The target was an FHA domain containing protein from Thermogladius.

Target sequence: MFRRKVKKTGKVIELTLTESPHPLPAVSWEFPPGEYVLGRNPTCDVVLLDPTVSRLHARIYFSDGEWFIEDLGSTNGTVVDGVEIKGKGPVRLKDGSRVVVGKSVLVVKFK

Starting nanobody binder, numbered sequentially along the chain: QVQLVESGGGLVQAGGTLKLSCAASGSISSLDLLAWYRQAPGKQRELVASITSDGITDYADSVKGRFTISKDNAENTLYLRMNSLKPEDTAVYYCKARKRLRYGSISYWGQGTQVTVSS

The two are predicted to dock like this:
Amino acid sequence: MFRRKVKKTGKVIELTLTESPHPLPAVSWEFPPGEYVLGRNPTCDVVLLDPTVSRLHARIYFSDGEWFIEDLGSTNGTVVDGVEIKGKGPVRLKDGSRVVVGKSVLVVKFK
Amino acid sequence: QVQLVESGGGLVQAGGTLKLSCAASGSISSLDLLAWYRQAPGKQRELVASITSDGITDYADSVKGRFTISKDNAENTLYLRMNSLKPEDTAVYYCKARKRLRYGSISYWGQGTQVTVSS
């Protein structure tokens, strides 16, 4: 039995919502390499119910073997590992990165 | 969007039996996997057992033959029956429900229920 799609690559990103301004069930997302939008809009890939998150807040994407995040002109900015990234283009994500969008906190893990 | 509420935890003597329940509500029609995880003090959260929408089960080696995962689709409830409990089974037990997305998945977690096995 072979579980190649689940392990081995280290290229699946897991995002875990660890803090939120509203009581939400604990939730995590997993994505294979690709491009995904984070925001309050229900059409986003990561839908955050935090009213301080912009409709289309940030995007994450996989390029050249690594994951990146870019703020999409959000109202309240995006903080990665304590550094504001709004207006700075794409920033590389690391295993264990802490991403703050609005008042929501996502923790990154590569699987 | 999916809410999970665990119950049935408590204090039990070694060798005993306990049944955990996890009630699911919300947008549950597209869940493809339900699972129990546990986290002992100072350890990482680990998979205990899982069941697919088609009823396919899987178990951690440490619990095979002692624990049984099942679900009741009419009640939207996931169960974990734990027999022959040992002190090393002491942990917070979490319910997880997974929903497939177009390109990935989202998992919802309960707040956990404490299981304590005394010797």
């Amino acid at each position: 039995m072979f579980r190649r799609k689940v392990k081995k690559t280290g290229k699946v990103i897991e995002l875990t919502l660890t803090e939120s301004p509203h009581p939400l069930p604990a939730v995590s997302w997993e994505f294979p390499p690709g491009e995904y939008v984070l925001g309050r809009n229900p059409t986003c890939d990561v839908v955050l119910l935090d009213p301080t998150v912009s409709r289309l807040h940030a995007r994450i994407y996989f390029s050249d073997g690594e994951w990146f995040i870019e703020d999409l002109g959000s109202t309240n900015g995006t903080v990665v590992d304590g550094v504001e990234i709004k207006g700075k283009g794409p920033v590389r994500l690391k295993d264990g990165s802490r991403v703050v969008v609005g008042k929501s906190v996502l923790v990154v893990k590569f699987k | 969007q999916v809410q999970l509420v665990e119950s049935g935890g408590g204090l039990v003597q070694a060798g005993g039996t306990l049944k955990l329940s996890c009630a699911a509500s919300g947008s549950i029609s597209s869940l493809d996997l339900l699972a129990w995880y546990r986290q002992a003090p100072g350890k990482q959260r680990e998979l205990v057992a899982s069941i697919t929408s088609d009823g396919i089960t899987d178990y951690a080696d440490s619990v095979k033959g002692r624990f049984t995962i099942s679900k009741d689709n009419a009640e939207n409830t996931l169960y974990l029956r734990m027999n022959s409990l040992k002190p090393e089974d002491t942990a917070v037990y979490y319910c997880k429900a997974r929903k497939r997305l177009r390109y990935g998945s989202i998992s919802y977690w309960g707040q956990g229920t404490q299981v304590t096995v005394s010797s």

All structures here were modelled, and every effect on binding is a prediction drawn from them rather than a measurement.

## Trial 1: position 100

Given a swap of R to L at position 100, in CDR3, predicted binding dropped sharply. R100 had made no steady contact with the target, yet the variant could not be placed with confidence. The contacts did not explain the loss, and the starting design remained the template.

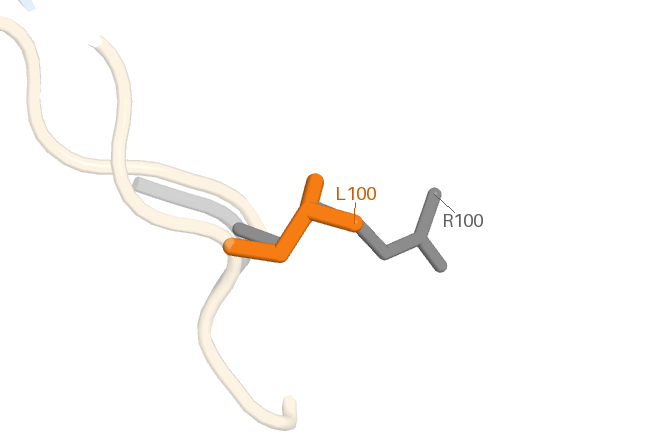
R to L at position 100, overlaid on the template's pose, with the old side chain gray, the new one orange and no target residue (blue in the close-ups) near enough to draw. Dashes in these pictures mark polar contacts in a single prediction; only those that persist from model to model count as bonds in the text.

## Trial 2: position 101

Swapping L to E at position 101 gave what was likely a much poorer binder than the template. L101 had packed against the target's F31, whereas the variant had no reliable pose. A charged carboxylate was probably a poor substitute for leucine beside an aromatic ring.

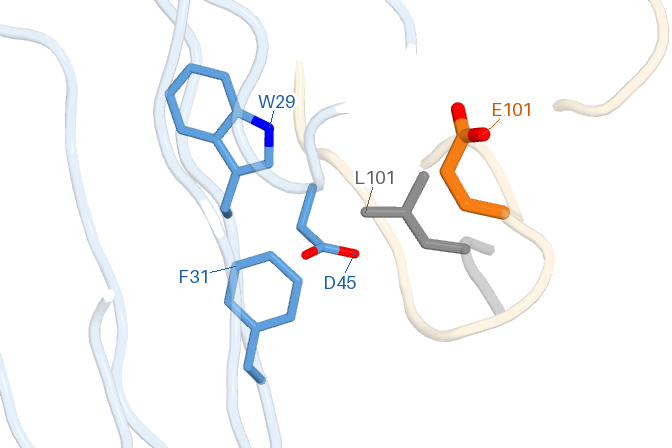
L to E at position 101, overlaid on the template's pose, with target W29, F31 and D45.

## Trial 3: position 33

Owing to a swap of L to E at position 33, in CDR1, the modelled complex strengthened. Neither residue touched the target consistently, so direct contacts did not account for the gain. The variant became the template.

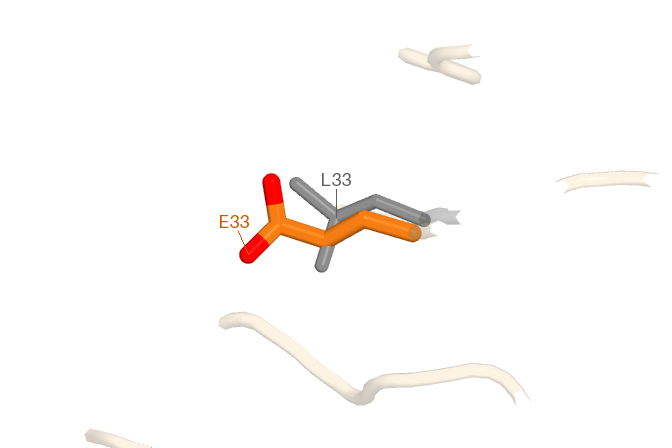
L to E at position 33, with no target residue near enough to draw.

## Trial 4: positions 28, 99, 105 and 106

The joint effect of I to L at position 28, K to L at 99, S to N at 105 and I to F at 106 was to reduce predicted binding greatly. Binder positions 28 and 99 had no stable contacts before or after. N105 kept the backbone hydrogen bond to target E30, and F106 packed on target V27 and W29, as isoleucine had. The larger ring may have fitted that surface less well, but no single swap could be blamed.

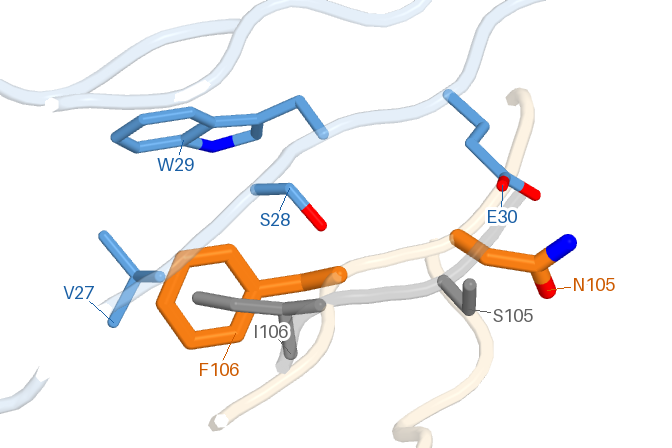
I to F at position 106 and S to N at 105, with target V27, S28, W29 and E30.

## Trial 5: positions 101, 104, 105 and 108

In the models, a variant with L to K at position 101, G to S at 104, S to L at 105 and Y to Q at 108 bound far less favorably than the template. Its placement was uncertain. Previously, L101 and Y108 had packed on target F31 and V27, G104 had grazed target E30, F31 and P32, and S105 had bonded to the backbone of E30. Making two packing residues polar plausibly contributed.

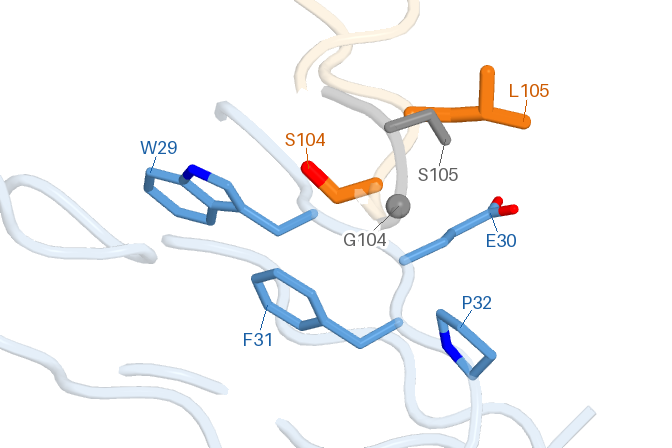
S to L at position 105 and G to S at 104, with target W29, E30, F31 and P32.

## Trial 6: positions 31, 98, 100 and 103

Introduced together, L to F at position 31, R to E at 98, R to L at 100 and Y to V at 103 produced a predicted gain in binding. Binder position 31 remained without a steady contact, but positions 98 and 100 joined the interface. E98 formed a salt bridge with target K5, despite lying near the like charge of target E30, and L100 packed along target R3, R4 and K5. V103 packed on target P32 and Y36, where tyrosine had engaged only Y36. Meanwhile, L101 lost its packing on target F31.

Removing two arginines and adding an acid probably suited the target's basic N-terminal loop, whose long side chains also offered nonpolar surface to leucine. No swap could take sole credit, and L100 had fared badly alone in trial 1, suggesting that it depended on its surroundings. All four were carried into the new template, in which the binder's E33 also paired with K5.

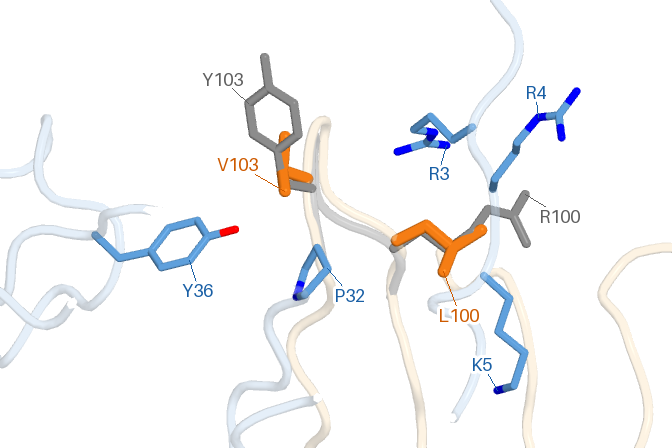
Y to V at position 103 and R to L at 100, with target R3, R4, K5, P32 and Y36.

## Trial 7: positions 98, 99, 101 and 108

With E to P at position 98, K to R at 99, L to K at 101 and Y to G at 108, predicted binding fell steeply. No dependable pose emerged. The swaps removed the acid that had paired with target K5 and the ring that had rested on target V27, and either loss may have mattered. K99 had lacked a steady contact, and L101 had only brushed target R3.

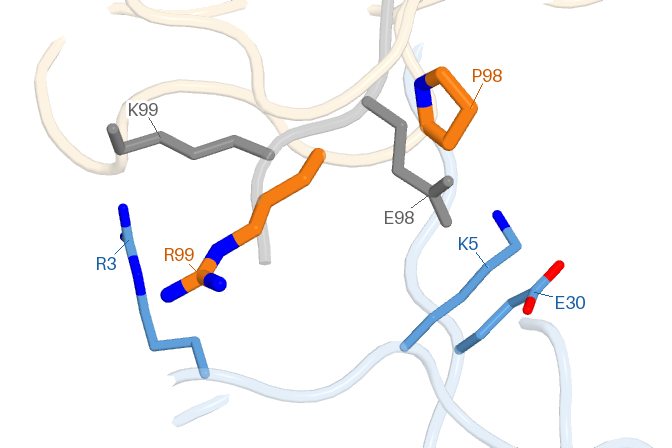
E to P at position 98 and K to R at 99, overlaid on the template's pose, with target R3, K5 and E30.

## Trial 8: position 104

The swap of G to L at position 104 yielded a binder expected to be far weaker than the template. G104 had lightly touched target V6, E30, F31 and P32, and the variant could not be positioned reliably. There may have been no room for a side chain, or CDR3 may have needed a backbone conformation that glycine adopts most easily.

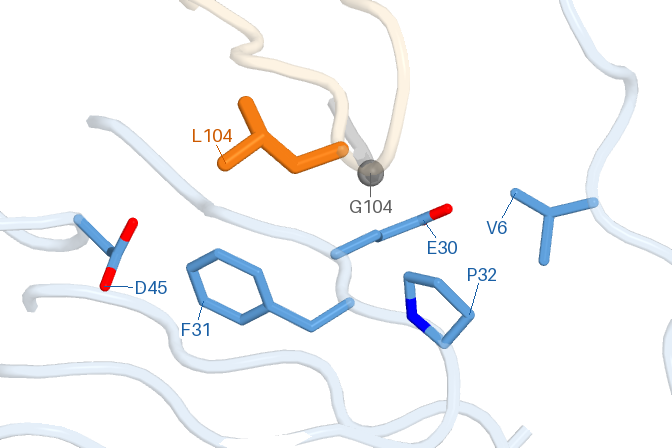
G to L at position 104, with target V6, E30, F31, P32 and D45.

## Trial 9: positions 98, 101, 104 and 106

Owing to E to D at position 98, L to I at 101, G to D at 104 and I to L at 106, the predicted complex weakened greatly. The model settled on no clear pose. Three swaps were conservative, although they altered the residues meeting target K5, R3, and V27 and W29. The swap at 104 removed the glycine and put an acid near target E30, making it a plausible but unproven cause.

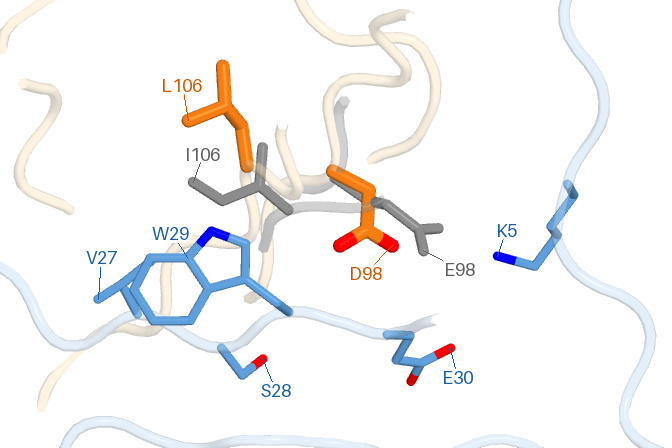
I to L at position 106 and E to D at 98, overlaid on the template's pose, with target K5, V27, S28, W29 and E30.

## Trial 10: positions 98, 100, 102 and 103

Together, E to R at position 98, L to R at 100, R to D at 102 and V to Y at 103 cut predicted binding severely. The restored arginines gave up the salt bridge to target K5 and the packing along R3 to K5, while Y103 kept target Y36 but lost P32. Position 102 had no lasting contact in either form. The loss was consistent with the contacts gained in trial 6 being useful, although D102 may have contributed.

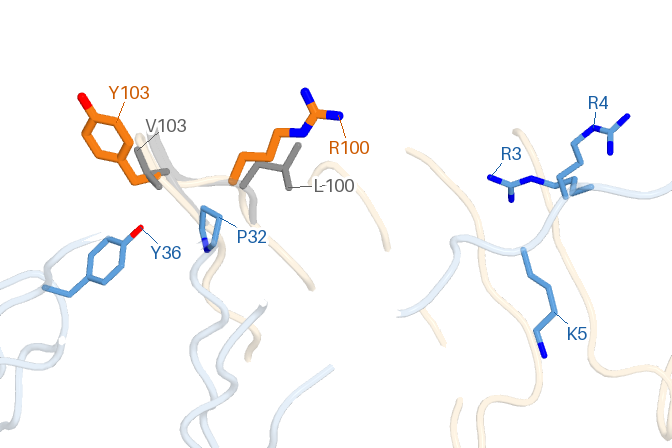
V to Y at position 103 and L to R at 100, with target R3, R4, K5, P32 and Y36.

## Trial 11: position 105

The variant with S to G at position 105 was modelled to bind much less favorably than the template. S105 had made a backbone hydrogen bond with target E30, but the variant lacked a trustworthy pose. Glycine can make the same bond, so the likelier problem was excess flexibility next to G104.

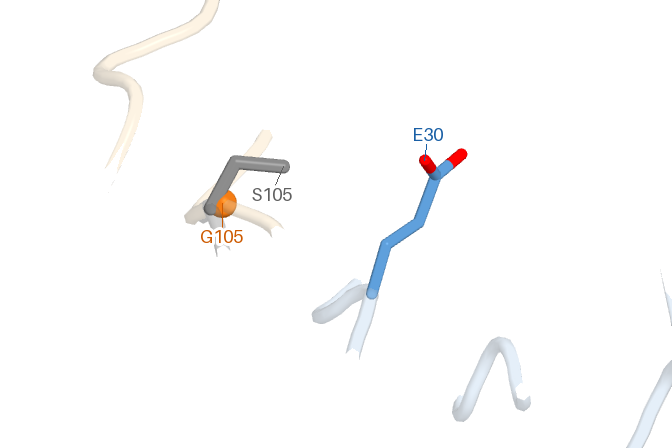
S to G at position 105, overlaid on the template's pose, with target E30.

## Trial 12: positions 33, 98, 105 and 107

Introduced into the template, E to R at position 33, E to S at 98, S to L at 105 and S to A at 107 produced a large loss in predicted binding. Both salt bridges to target K5 disappeared, and the pose shifted. R33 packed on target F2 and hydrogen bonded to its backbone, while Y108 gained packing on target P25. L105 and A107 kept their backbone bonds to target E30 and S28, and L105 also packed on E30. These additions apparently did not compensate for the lost charge pairing.

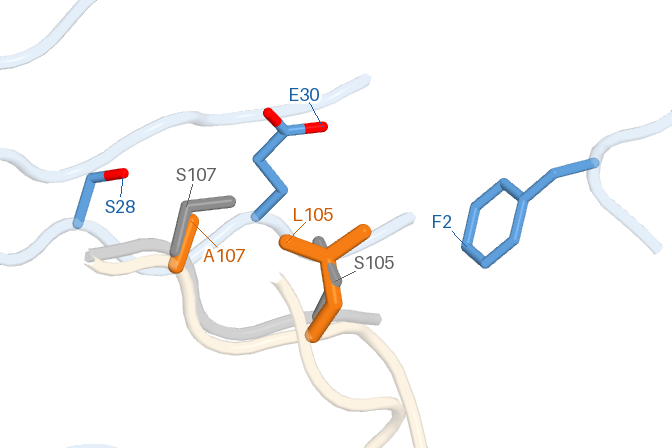
S to L at position 105 and S to A at 107, with target F2, S28 and E30.

## Trial 13: positions 28, 98, 100 and 105

Given I to L at position 28, E to R at 98, L to R at 100 and S to N at 105, computed binding dropped. Binder position 28 still made no steady contact, and N105 added a hydrogen bond to target E30 alongside the backbone one. As in trial 10, neither arginine engaged the target's R3 to K5, again suggesting that this basic loop disfavored positive partners.

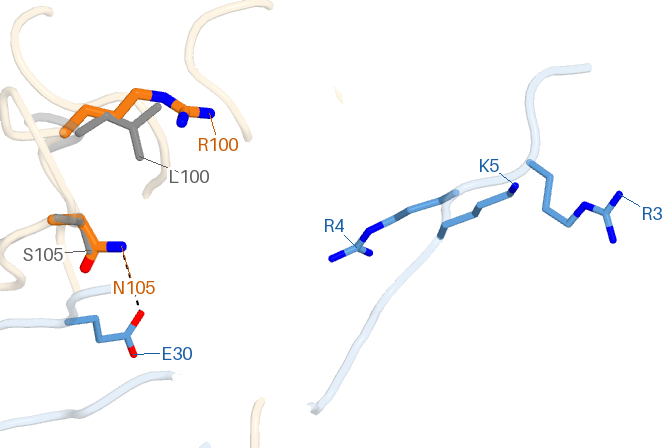
S to N at position 105 and L to R at 100, with target R3, R4, K5 and E30.

## Trial 14: position 106

Swapping I to Q at position 106 made for a probably far poorer binder than the template. Q106 still lay against target V27 and W29, so the partners were unchanged but the chemistry was not. Placing a polar amide on this hydrophobic patch presumably cost hydration without matching isoleucine's fit.

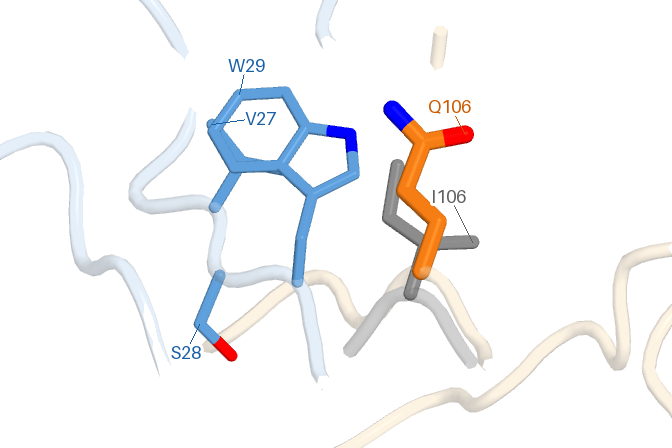
I to Q at position 106, with target V27, S28 and W29.

## Trial 15: position 107

Owing to S to A at position 107, the complex was predicted to weaken. The backbone hydrogen bond to target S28 survived, leaving the loss unexplained by the contacts. Serine may have supported the local strand conformation better than alanine.

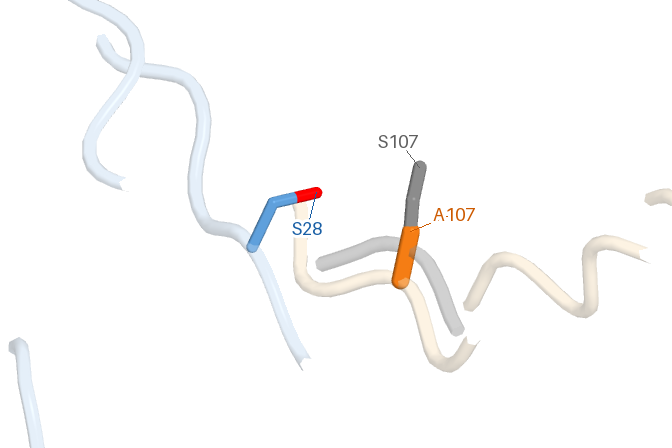
S to A at position 107, with target S28.

## Trial 16: position 104

The effect of G to K at position 104 was to reduce predicted binding drastically. Where glycine had skimmed target V6, E30, F31 and P32, lysine left no convincing pose. That both leucine and lysine fared so poorly pointed to a constraint of space or backbone shape rather than charge.

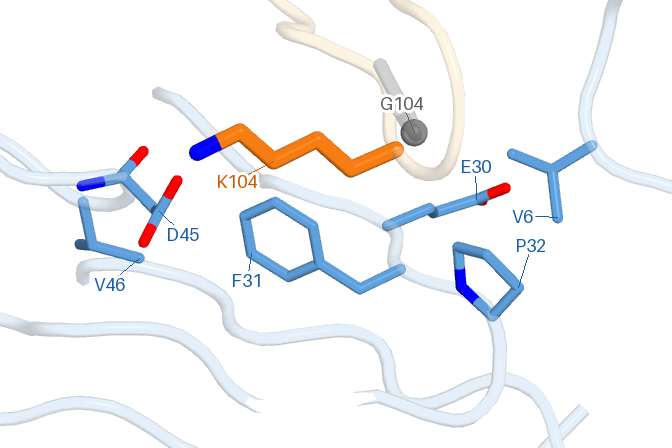
G to K at position 104, overlaid on the template's pose, with target V6, E30, F31, P32, D45 and V46.

## The resulting design

The best design was the template from trial 6, carrying F31, E33, E98, L100 and V103. It had a confidently modelled interface and was predicted to bind far better than the starting design.

Final sequence: QVQLVESGGGLVQAGGTLKLSCAASGSISSFDELAWYRQAPGKQRELVASITSDGITDYADSVKGRFTISKDNAENTLYLRMNSLKPEDTAVYYCKAEKLLRVGSISYWGQGTQVTVSS

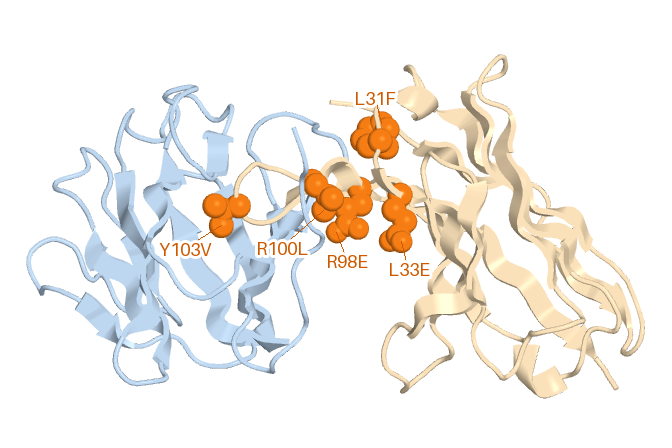
The final complex, with the target pale blue, the binder pale orange and the side chains that differ from the start as orange spheres.

The predictions favored a binder that paired with the target's strand, through backbone hydrogen bonds from S105, S107 and framework W109 to target E30, S28 and A26. Serine was preferred at 105 and 107, with glycine at 104. Nonpolar packing flanked this pairing: I106 on target V27 and W29, Y108 on V27, W109 on A26, and the small V103 on P32 and Y36. At the target's basic loop, the models favored acids, with binder D32 meeting R3 and both E33 and E98 meeting K5, together with a nonpolar L100, which helped only in combination with other swaps.

The predictions argued against restoring arginines at 98 and 100, adding a side chain at 104, placing glycine at 105 or making 106 polar. Keeping the same contacts, or adding new ones, did not by itself preserve predicted binding.